# Recognition of a MIP18 family-like domain-containing protein by a nanobody

The target, a MIP18 family-like domain-containing protein: MTKRQVEAVLRGVMDPELGVNIVDLGLIYKIEINEQETMSKVRIVMTLTTPGCPLGGWFVDKVTEAVAEGLKLDKSQVTVEISFDPPWNQELMSEEAKAQLGF

The starting nanobody, numbered sequentially along its chain: QVQLQESGGGLVQAGGSLRLSCAASGNLDGIILSGWYRQAPGKERELVAGIFDDGNSFYADSVKGRFTISRDNAKNTVYLQMNSLKPEDTAVYYCAVVKEDARRRHGERTYWGQGTQVTVSS

A model of the two together, with the target as the first chain:
């Protein structure tokens, strides 16, 4: 499995309020792949547009599911962490997302 | 730019089959992932199946063993064969493509089709 494949799968996860995928929103901070002879693990570090967003648990579940399904992993092989360091800001969005949202 | 056109949707009885097609046109270099998603009224859009550029395919648990994704590179078309259809498969089905563009700073973009309706009656 590759970092490109993980990122491509994550582009299928949409923010339900903004209608923009989470990669283009700049929510993905880190993708780490650790391939071992017996077990591979994927660690995703991501943020939310606001601290205390009520959808945080929903995003963790959706990202875990998307990576597990796309890479044919058990969900226990996927770790998703929420971080606000650094805090998210609108400059992290892709130019396409900024244009779509009117920036 | 990539344009995607879905076809093959319709009304079918439970237990029946449909085959969806997604024809792609435009600049098709650098496609990493092609996939099918669906959205029922009042629900979030969800993955159905995907196929990577290396040929590996994957499926949502709810459709494993019933649906098959495939690709015809000569026709630039991705198919979804849907067998043993259930009323809960009723949704608008969307084709999607993730493409890498090495000329862009963030390198990748998702393209969506307009959707095709699948309705499964009991």
């Amino acid at each position: 499995m590759t970092k490109r494949q993980v990122e491509a799968v994550l582009r299928g996860v949409m923010d339900p309020e903004l209608g923009v995928n989470i990669v283009d929103l700049g929510l993905i901070y880190k993708i780490e792949i650790n391939e071992q002879e017996t077990m591979s693990k994927v660690r995703i570090v991501m943020t939310l547009t606001t601290p205390g967003c009520p959808l945080g648990g929903w995003f963790v579940d959706k990202v875990t599911e998307a990576v597990a399904e796309g890479l044919k992993l058990d969900k226990s092989q996927v770790t998703v962490e929420i971080s606000f360091d650094p805090p998210w800001n609108q400059e992290l969005m892709s130019e396409e997302a900024k244009a779509q949202l009117g920036f | 730019q990539v344009q995607l056109q879905e076809s093959g949707g319709g009304l079918v009885q439970a237990g029946g089959s449909l085959r969806l097609s997604c024809a792609a046109s435009g600049n098709l270099d650098g496609i990493i992932l092609s996939g099918w998603y669906r959205q029922a009224p009042g629900k979030e859009r969800e993955l159905v199946a995907g196929i990577f550029d290396d040929g590996n395919s994957f499926y949502a648990d709810s459709v494993k063993g019933r649906f098959t994704i495939s690709r015809d590179n000569a026709k630039n078309t991705v198919y979804l064969q849907m067998n043993s259809l259930k009323p809960e498969d009723t949704a608008v089905y969307y084709c999607a493509v993730v493409k890498e563009d090495a000329r862009r700073r963030h390198g990748e973009r998702t393209y969506w089709g307009q959707g095709t309706q699948v309705t499964v009656s009991s």

All structures and binding outcomes described here were computed, and none was measured.

## CDR3 and the target helix around R11

The first variant combined L33->M in CDR1 with E108->G in CDR3. It scored above the starting design and became the baseline. Binder E108 had formed a salt bridge with target R11 but lay close to the like-charged target E7. Glycine removed both interactions and kept the backbone hydrogen bond to R11. Binder M33 touched only target A8, whereas leucine had also reached target V9, which now met binder F58. Relief of repulsion may have helped, although the two mutations could not be judged separately.

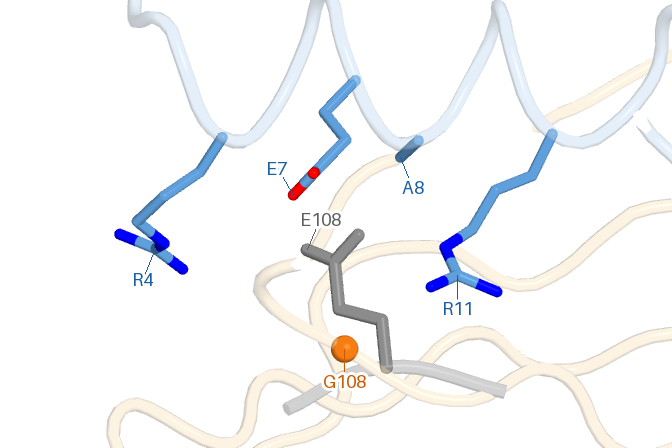
E108->G beside target R4, E7, A8 and R11, with the old side chain gray, the new one orange and target residues blue. Here and below, any dashes link polar atoms that lie close in one sampled model; a bond that most other predictions lack is treated as absent in the text.

The CDR3 mutations E100->Q and T110->W were predicted to impair binding severely. Binder E100 had formed a salt bridge with target R4, and binder T110 a hydrogen bond to target R11. The variant could not be placed reliably on the target, so lost charge pairing and crowding by the indole remained only possible explanations.

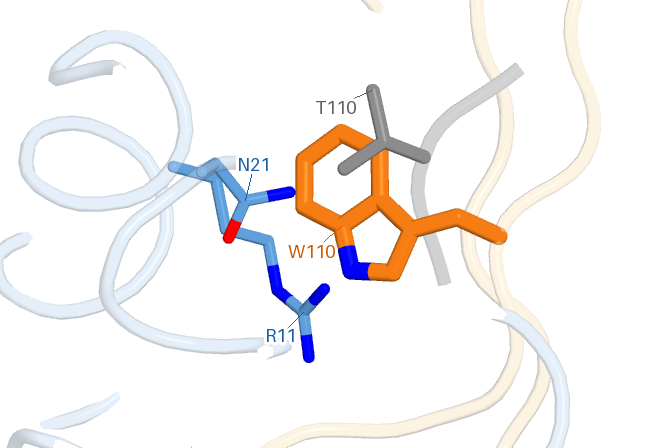
T110->W with target R11 and N21.

G108->L with T110->D was predicted to be beneficial, and both mutations were kept. Leucine retained the backbone hydrogen bond and lay against target R4, E7 and R11, whose long side chains offer hydrocarbon surface beneath their charged tips. Binder D110 replaced the threonine's hydrogen bond with a salt bridge to R11 and also hydrogen-bonded to target N21. These gains apparently outweighed its closeness to the acidic target D24 and losses elsewhere, including the salt bridge from binder D53 to target R4.

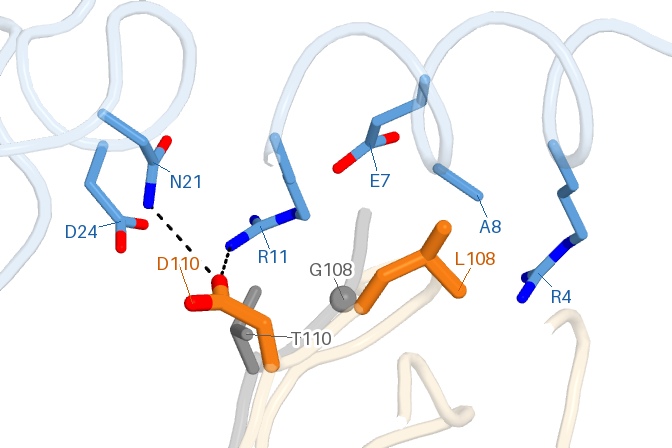
G108->L and T110->D among target R4, E7, A8, R11, N21 and D24.

A variant carrying R104->S and H106->T scored above the baseline and replaced it. Binder R104 had paired with target D24 and E96, but had also held a positive charge near target R11, which serine merely grazed. Binder H106 had no lasting partner, whereas threonine rested against target E7 and hydrogen-bonded to both E7 and R11. A hydroxyl can donate and accept hydrogen bonds, which plausibly suited this mixed-charge site. Binder R105 also gained a hydrogen bond to the backbone of target M93.

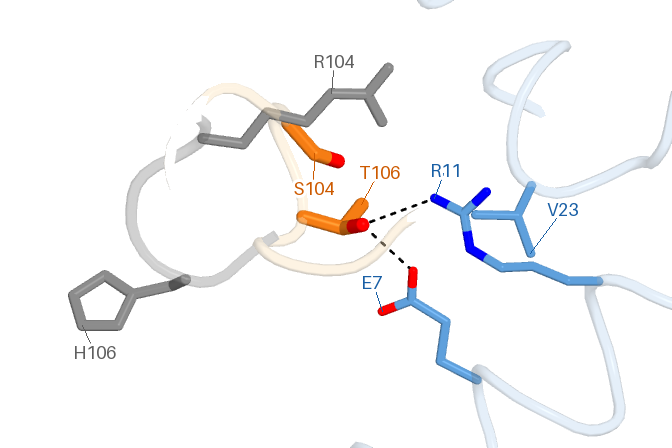
H106->T and R104->S near target E7, R11 and V23, with the old binder laid onto the new pose.

T106->S together with the reversion D110->T was predicted to be deleterious. Serine preserved both hydrogen bonds but, lacking the methyl group, no longer packed against target E7. Binder T110 offered only a hydrogen bond to target R11, in place of the salt bridge and the link to target N21. Binder W112 also parted from target M14.

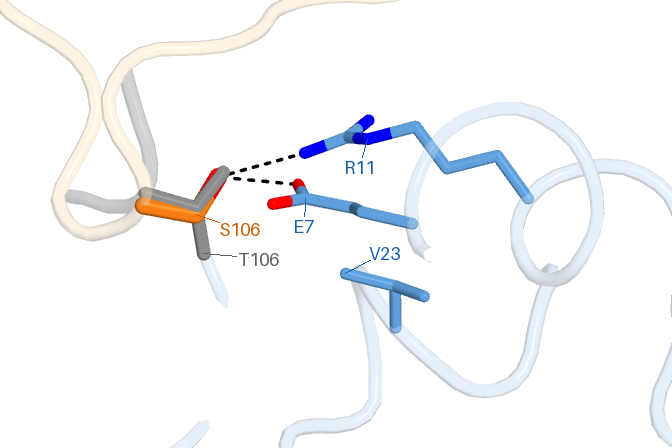
T106->S with target E7, R11 and V23.

With M33->L and L108->M, the nanobody scored below the baseline. Each new side chain added a partner, binder L33 reaching target V9 and binder M108 reaching target A8. However, binder F58 lost V9, binder F52 lost target G70, and binder T106 lost its hydrogen bond to target E7. The local gains may have come at the expense of the wider fit.

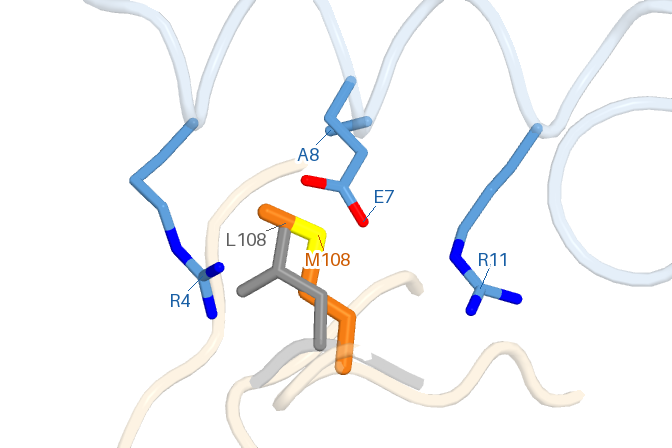
L108->M beside target R4, E7, A8 and R11.

## The CDR2 face and the CDR3 arginines

F58->R in CDR2 and R109->Q in CDR3 were together predicted to impair binding. The ring of binder F58 had spanned target V9, E69 and G70, whereas arginine lay along target G70, L71 and K72, leaving the nonpolar V9. Binder Q109 still hydrogen-bonded to target E96, but a neutral amide could not reproduce the arginine's salt bridge. Either loss could have contributed.

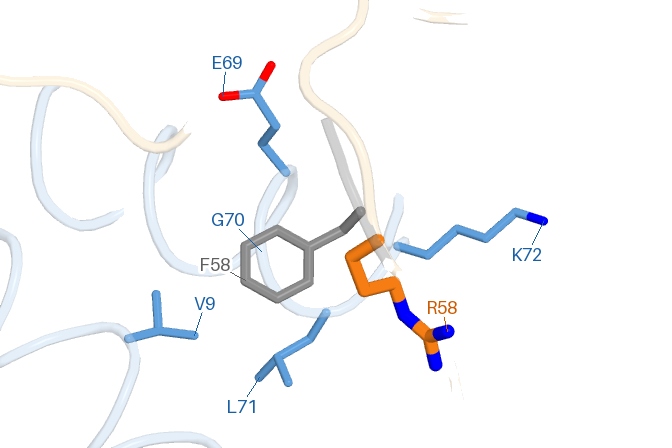
F58->R among target V9, E69, G70, L71 and K72.

The combination of F58->Y and R105->T scored far below the baseline. Although tyrosine adds only a hydroxyl, the ring lost target V9 and E69 and kept just G70. Binder R105 had hydrogen-bonded to the backbone of target L92 and M93, despite the like-charged target K98 nearby. Threonine, presumably too short to reach that backbone, only brushed target S94.

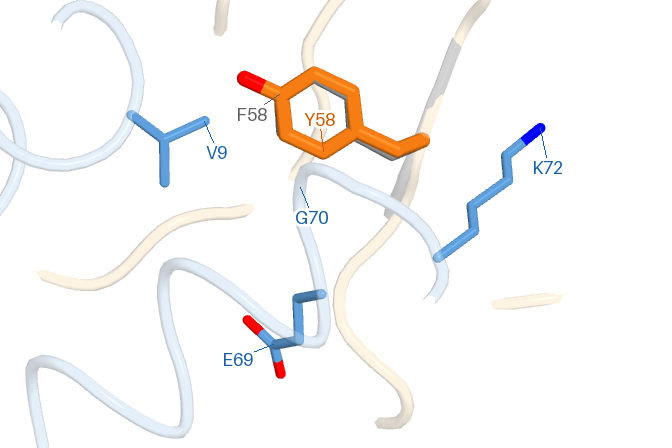
F58->Y with target V9, E69, G70 and K72.

I32->R in CDR1, paired with Y59->F in CDR2, was predicted to be strongly deleterious. Binder I32 had rested on target R4 and Q5, while binder Y59 scarcely met target E69. No dependable model of the new complex emerged. Repulsion between the new arginine and target R4 was a reasonable conjecture, but no contacts were available to support it.

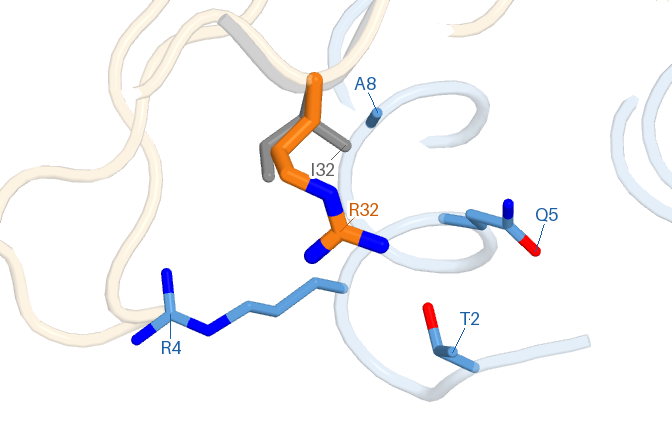
I32->R near target T2, R4, Q5 and A8, with the variant laid onto the earlier design's pose.

The next variant, R105->F with R109->I, scored far below the baseline. Neither hydrocarbon side chain could replace the arginines' polar bonds to target L92, M93 and E96. Binder F105 made only glancing contact with target E7, as did binder I109 with target R11. Binder L108 also lost its packing against target R4, suggesting that the disturbance spread along CDR3.

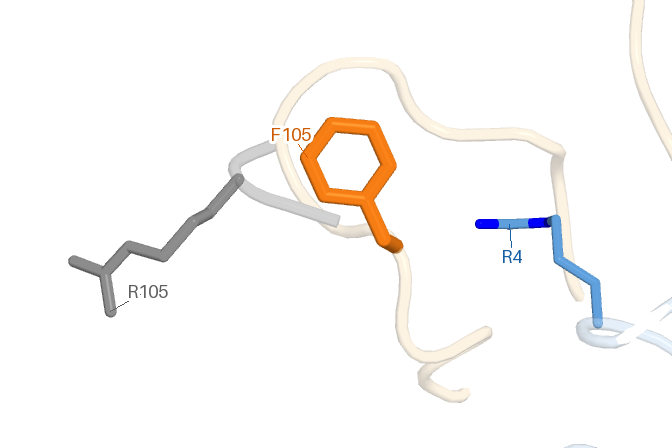
R105->F and target R4, with the old binder laid onto the new pose.

Within CDR2, D53->I and Y59->D were predicted to impair binding. The original residues had only skimmed target Q5 and E69, respectively, and their replacements found no steady partners, so the local contacts did not explain the result. An indirect effect was possible, since hydrogen bonds from binder R105 to target M93 and from binder T106 to target E7 disappeared.

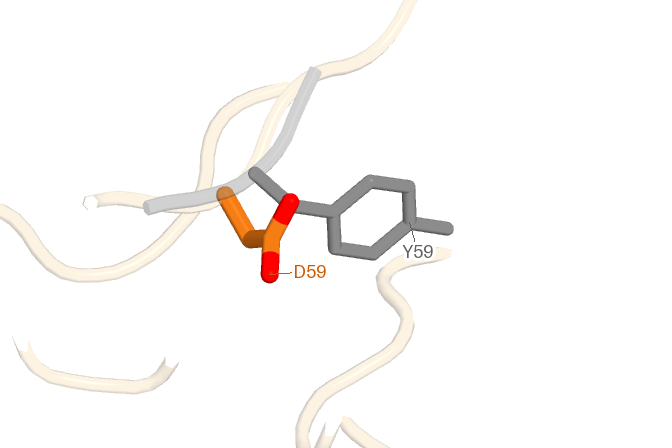
Y59->D, with no target residue close enough to be drawn.

## Polar contacts with target R11, N21 and Q5

When M33->I accompanied D110->T, the variant scored far below the baseline. Threonine again gave up the salt bridge to target R11 and the hydrogen bond to target N21. Binder I33 touched target V9 as well as A8, while binder F58 lost V9, the same exchange seen on the return to leucine. Binder I32 also lost target R4, and binder D54 its hydrogen bond to target Q5, so the branched side chain may have altered the seating on this helix.

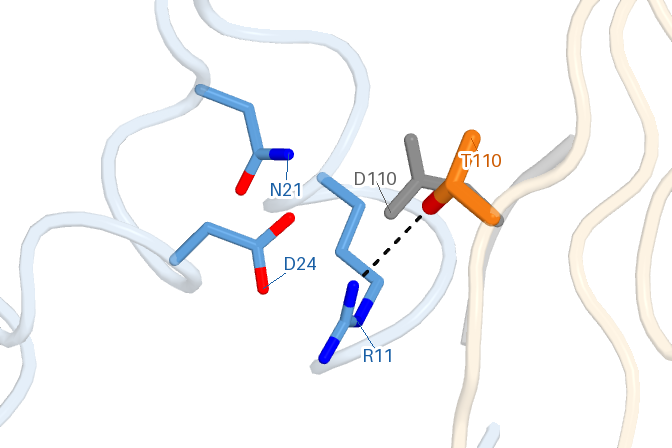
D110->T with target R11, N21 and D24.

R105->P with D110->T was predicted to be deleterious. Proline, which has no hydrogen-bond donor, lost the bonds to target L92 and M93 and made no lasting contact. Binder T110 once more kept only a hydrogen bond to target R11. Every variant restoring this threonine had scored below the baseline, which suggested a preference for aspartate, although the reversion was never tested alone.

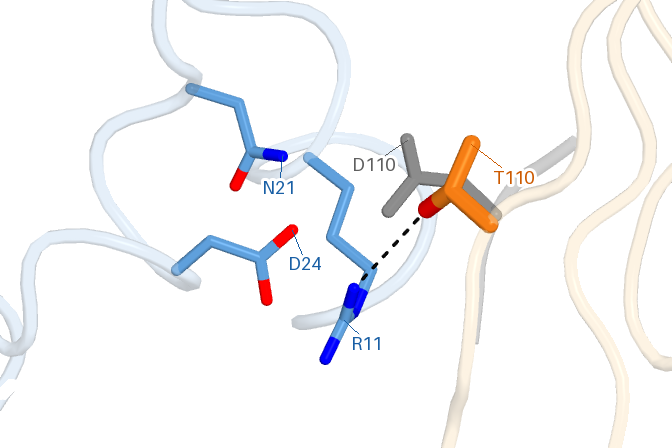
D110->T beside target R11, N21 and D24.

For D54->S and S57->R in CDR2, the prediction was a large impairment of binding. Binder S54 lost the aspartate's hydrogen bond to target Q5, while binder R57 kept the backbone hydrogen bond to target K72 and added nothing. The pair made the loop more positive near that lysine, which may have been unfavorable. Farther away, binder D110 lost target N21 and binder W112 lost target M14.

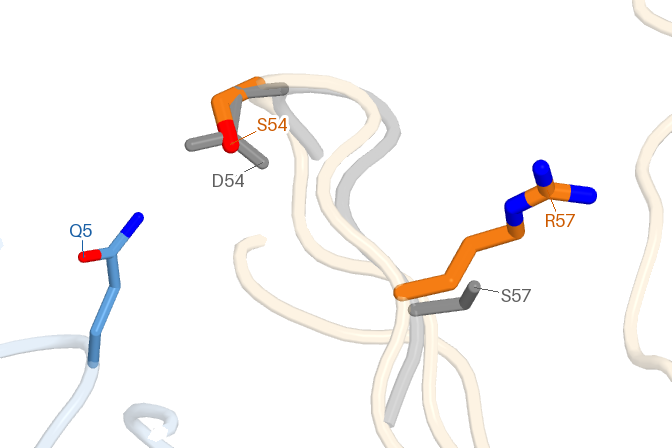
S57->R and D54->S with target Q5.

## Packing at binder positions 58 and 108

A variant with F58->I and G107->A scored far below the baseline. Isoleucine touched target G70 and K72 but not V9 or E69, suggesting that hydrophobicity could not substitute for the shape of the phenyl ring. Binder G107 had hardly met target R4, and alanine had no steady partner. Binder R105 lost its bonds to target L92 and M93, perhaps because replacing glycine restricted the loop.

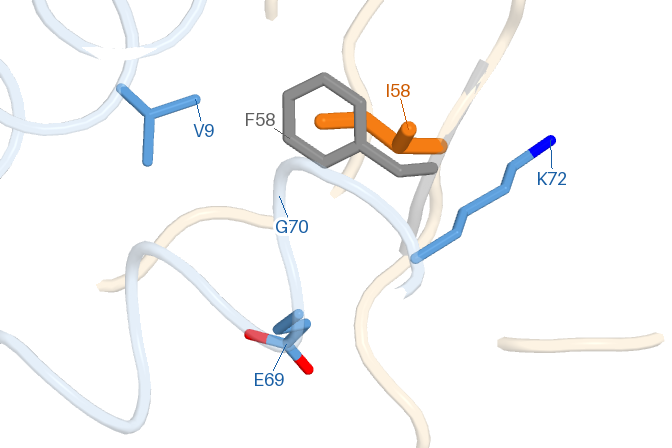
F58->I among target V9, E69, G70 and K72.

L108->E and R109->Y were jointly predicted to be highly deleterious. The variant's placement was too uncertain for new contacts to be assigned. In the baseline, binder L108 had lain against target R4 and E7, and binder R109 had paired with target E96. Glutamate probably returned a like charge to the vicinity of E7, while tyrosine could not supply the salt bridge.

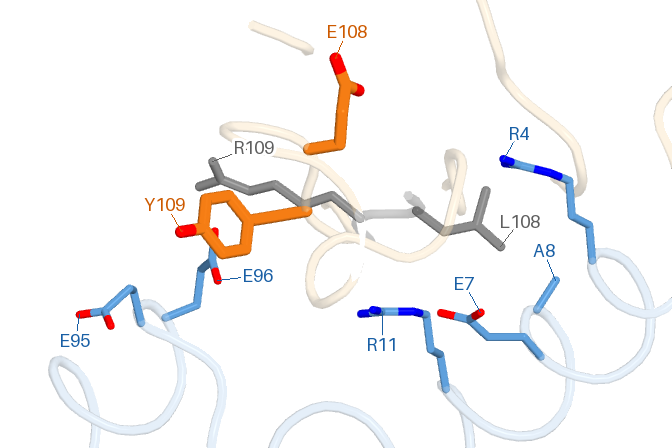
L108->E and R109->Y near target R4, E7, A8, R11, E95 and E96, with the variant laid onto the earlier design's pose.

F58->W combined with T106->S scored far below the baseline. The indole kept target E69 and G70 but, despite its size, missed target V9. Serine again held its hydrogen bonds without packing against target E7, and binder D110 lost its packing with target R11 and its bond to target N21. Two conservative mutations thus appeared to loosen several parts of the interface.

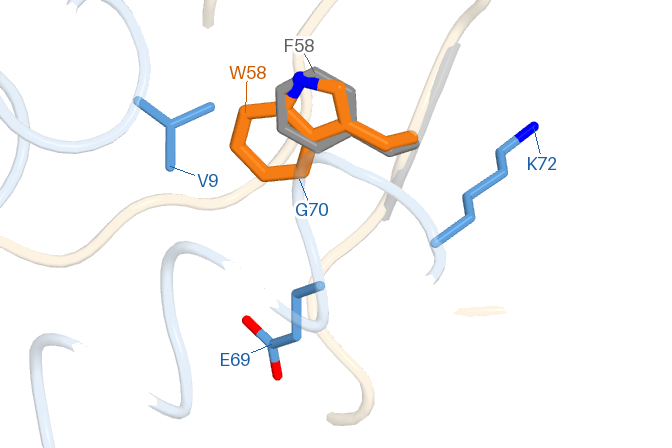
F58->W with target V9, E69, G70 and K72.

The pair I32->L and L108->M was predicted to impair binding. Binder L32 kept target R4 but lost target Q5, while methionine reproduced the contacts of binder L108. As in the earlier variant containing M108, binder F52 lost target G70 and binder T106 lost its hydrogen bond to target E7. Side-chain shape seemed to matter even when nonpolar character was conserved.

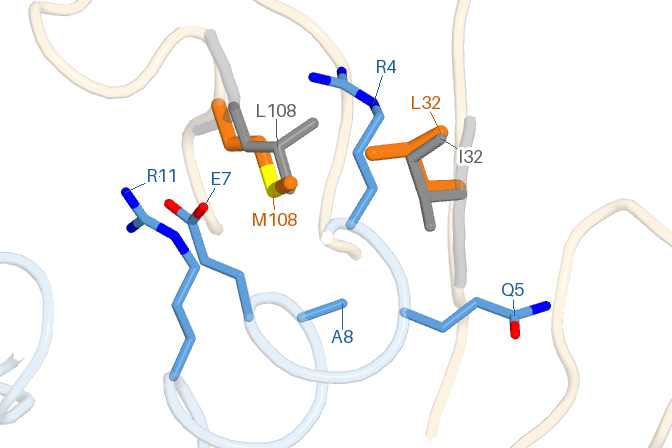
L108->M and I32->L beside target R4, Q5, E7, A8 and R11.

With F58->L and L108->Q, binding was predicted to be greatly impaired. Binder L58 retained only target G70 and, like every other replacement for the phenylalanine, missed target V9. Binder Q108 lay against target E7 and R11 and hydrogen-bonded to the backbone of target R4, but the backbone hydrogen bond to R11 was gone. The new polar contact apparently did not make up for these losses.

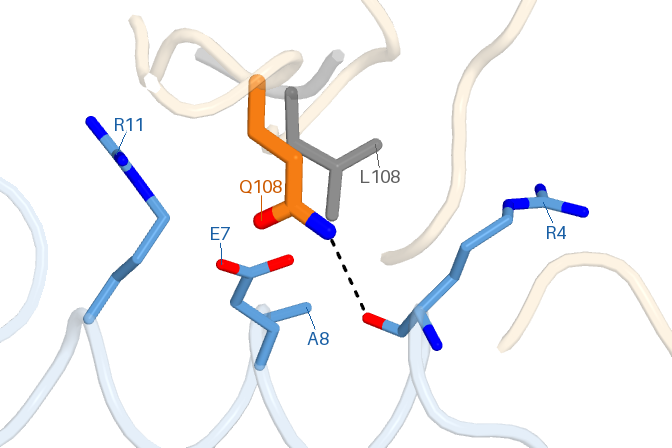
L108->Q with target R4, E7, A8 and R11.

## The whole interface

The best design was the baseline established by the fourth variant. It carried L33->M, R104->S, H106->T, E108->L (by way of glycine) and T110->D. It scored far above the starting nanobody, and its interface was predicted with confidence.

Its sequence: QVQLQESGGGLVQAGGSLRLSCAASGNLDGIIMSGWYRQAPGKERELVAGIFDDGNSFYADSVKGRFTISRDNAKNTVYLQMNSLKPEDTAVYYCAVVKEDARSRTGLRDYWGQGTQVTVSS

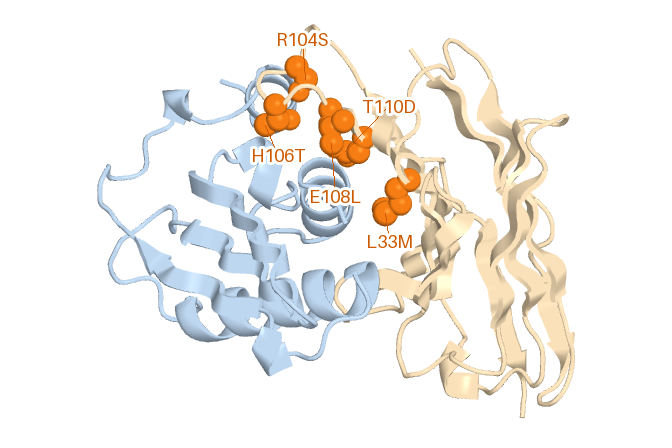
The final complex, with the target pale blue, the binder pale orange and side chains that differ from the start as orange spheres.

The predictions favored a CDR3 that met the charged target residues R4, E7 and R11 with complementary chemistry. That meant leucine at binder position 108 for packing, threonine at 106 for hydrogen bonds and close fit, and aspartate at 110 to engage target R11 and N21. A small neutral residue at 104 and glycine at 107 accompanied them. Arginines were favored at binder positions 105 and 109, reaching the backbone of target L92 and M93 and the carboxylate of target E96.

In the other loops, the favored binder had phenylalanine at 58 spanning target V9, E69 and G70, with isoleucine at 32, methionine at 33 and phenylalanine at 52 along the target's first helix, and aspartate at 54 bonded to target Q5. The predictions disfavored variants that replaced binder F58, even with another aromatic residue, or removed the charges at 100, 105, 109 or 110. They also disfavored those that placed arginine at 32 or 57, or glutamate at 108. Because mutations always came in pairs, these preferences were inferences, best supported at binder positions 58, 105, 108, 109 and 110, where several variants agreed.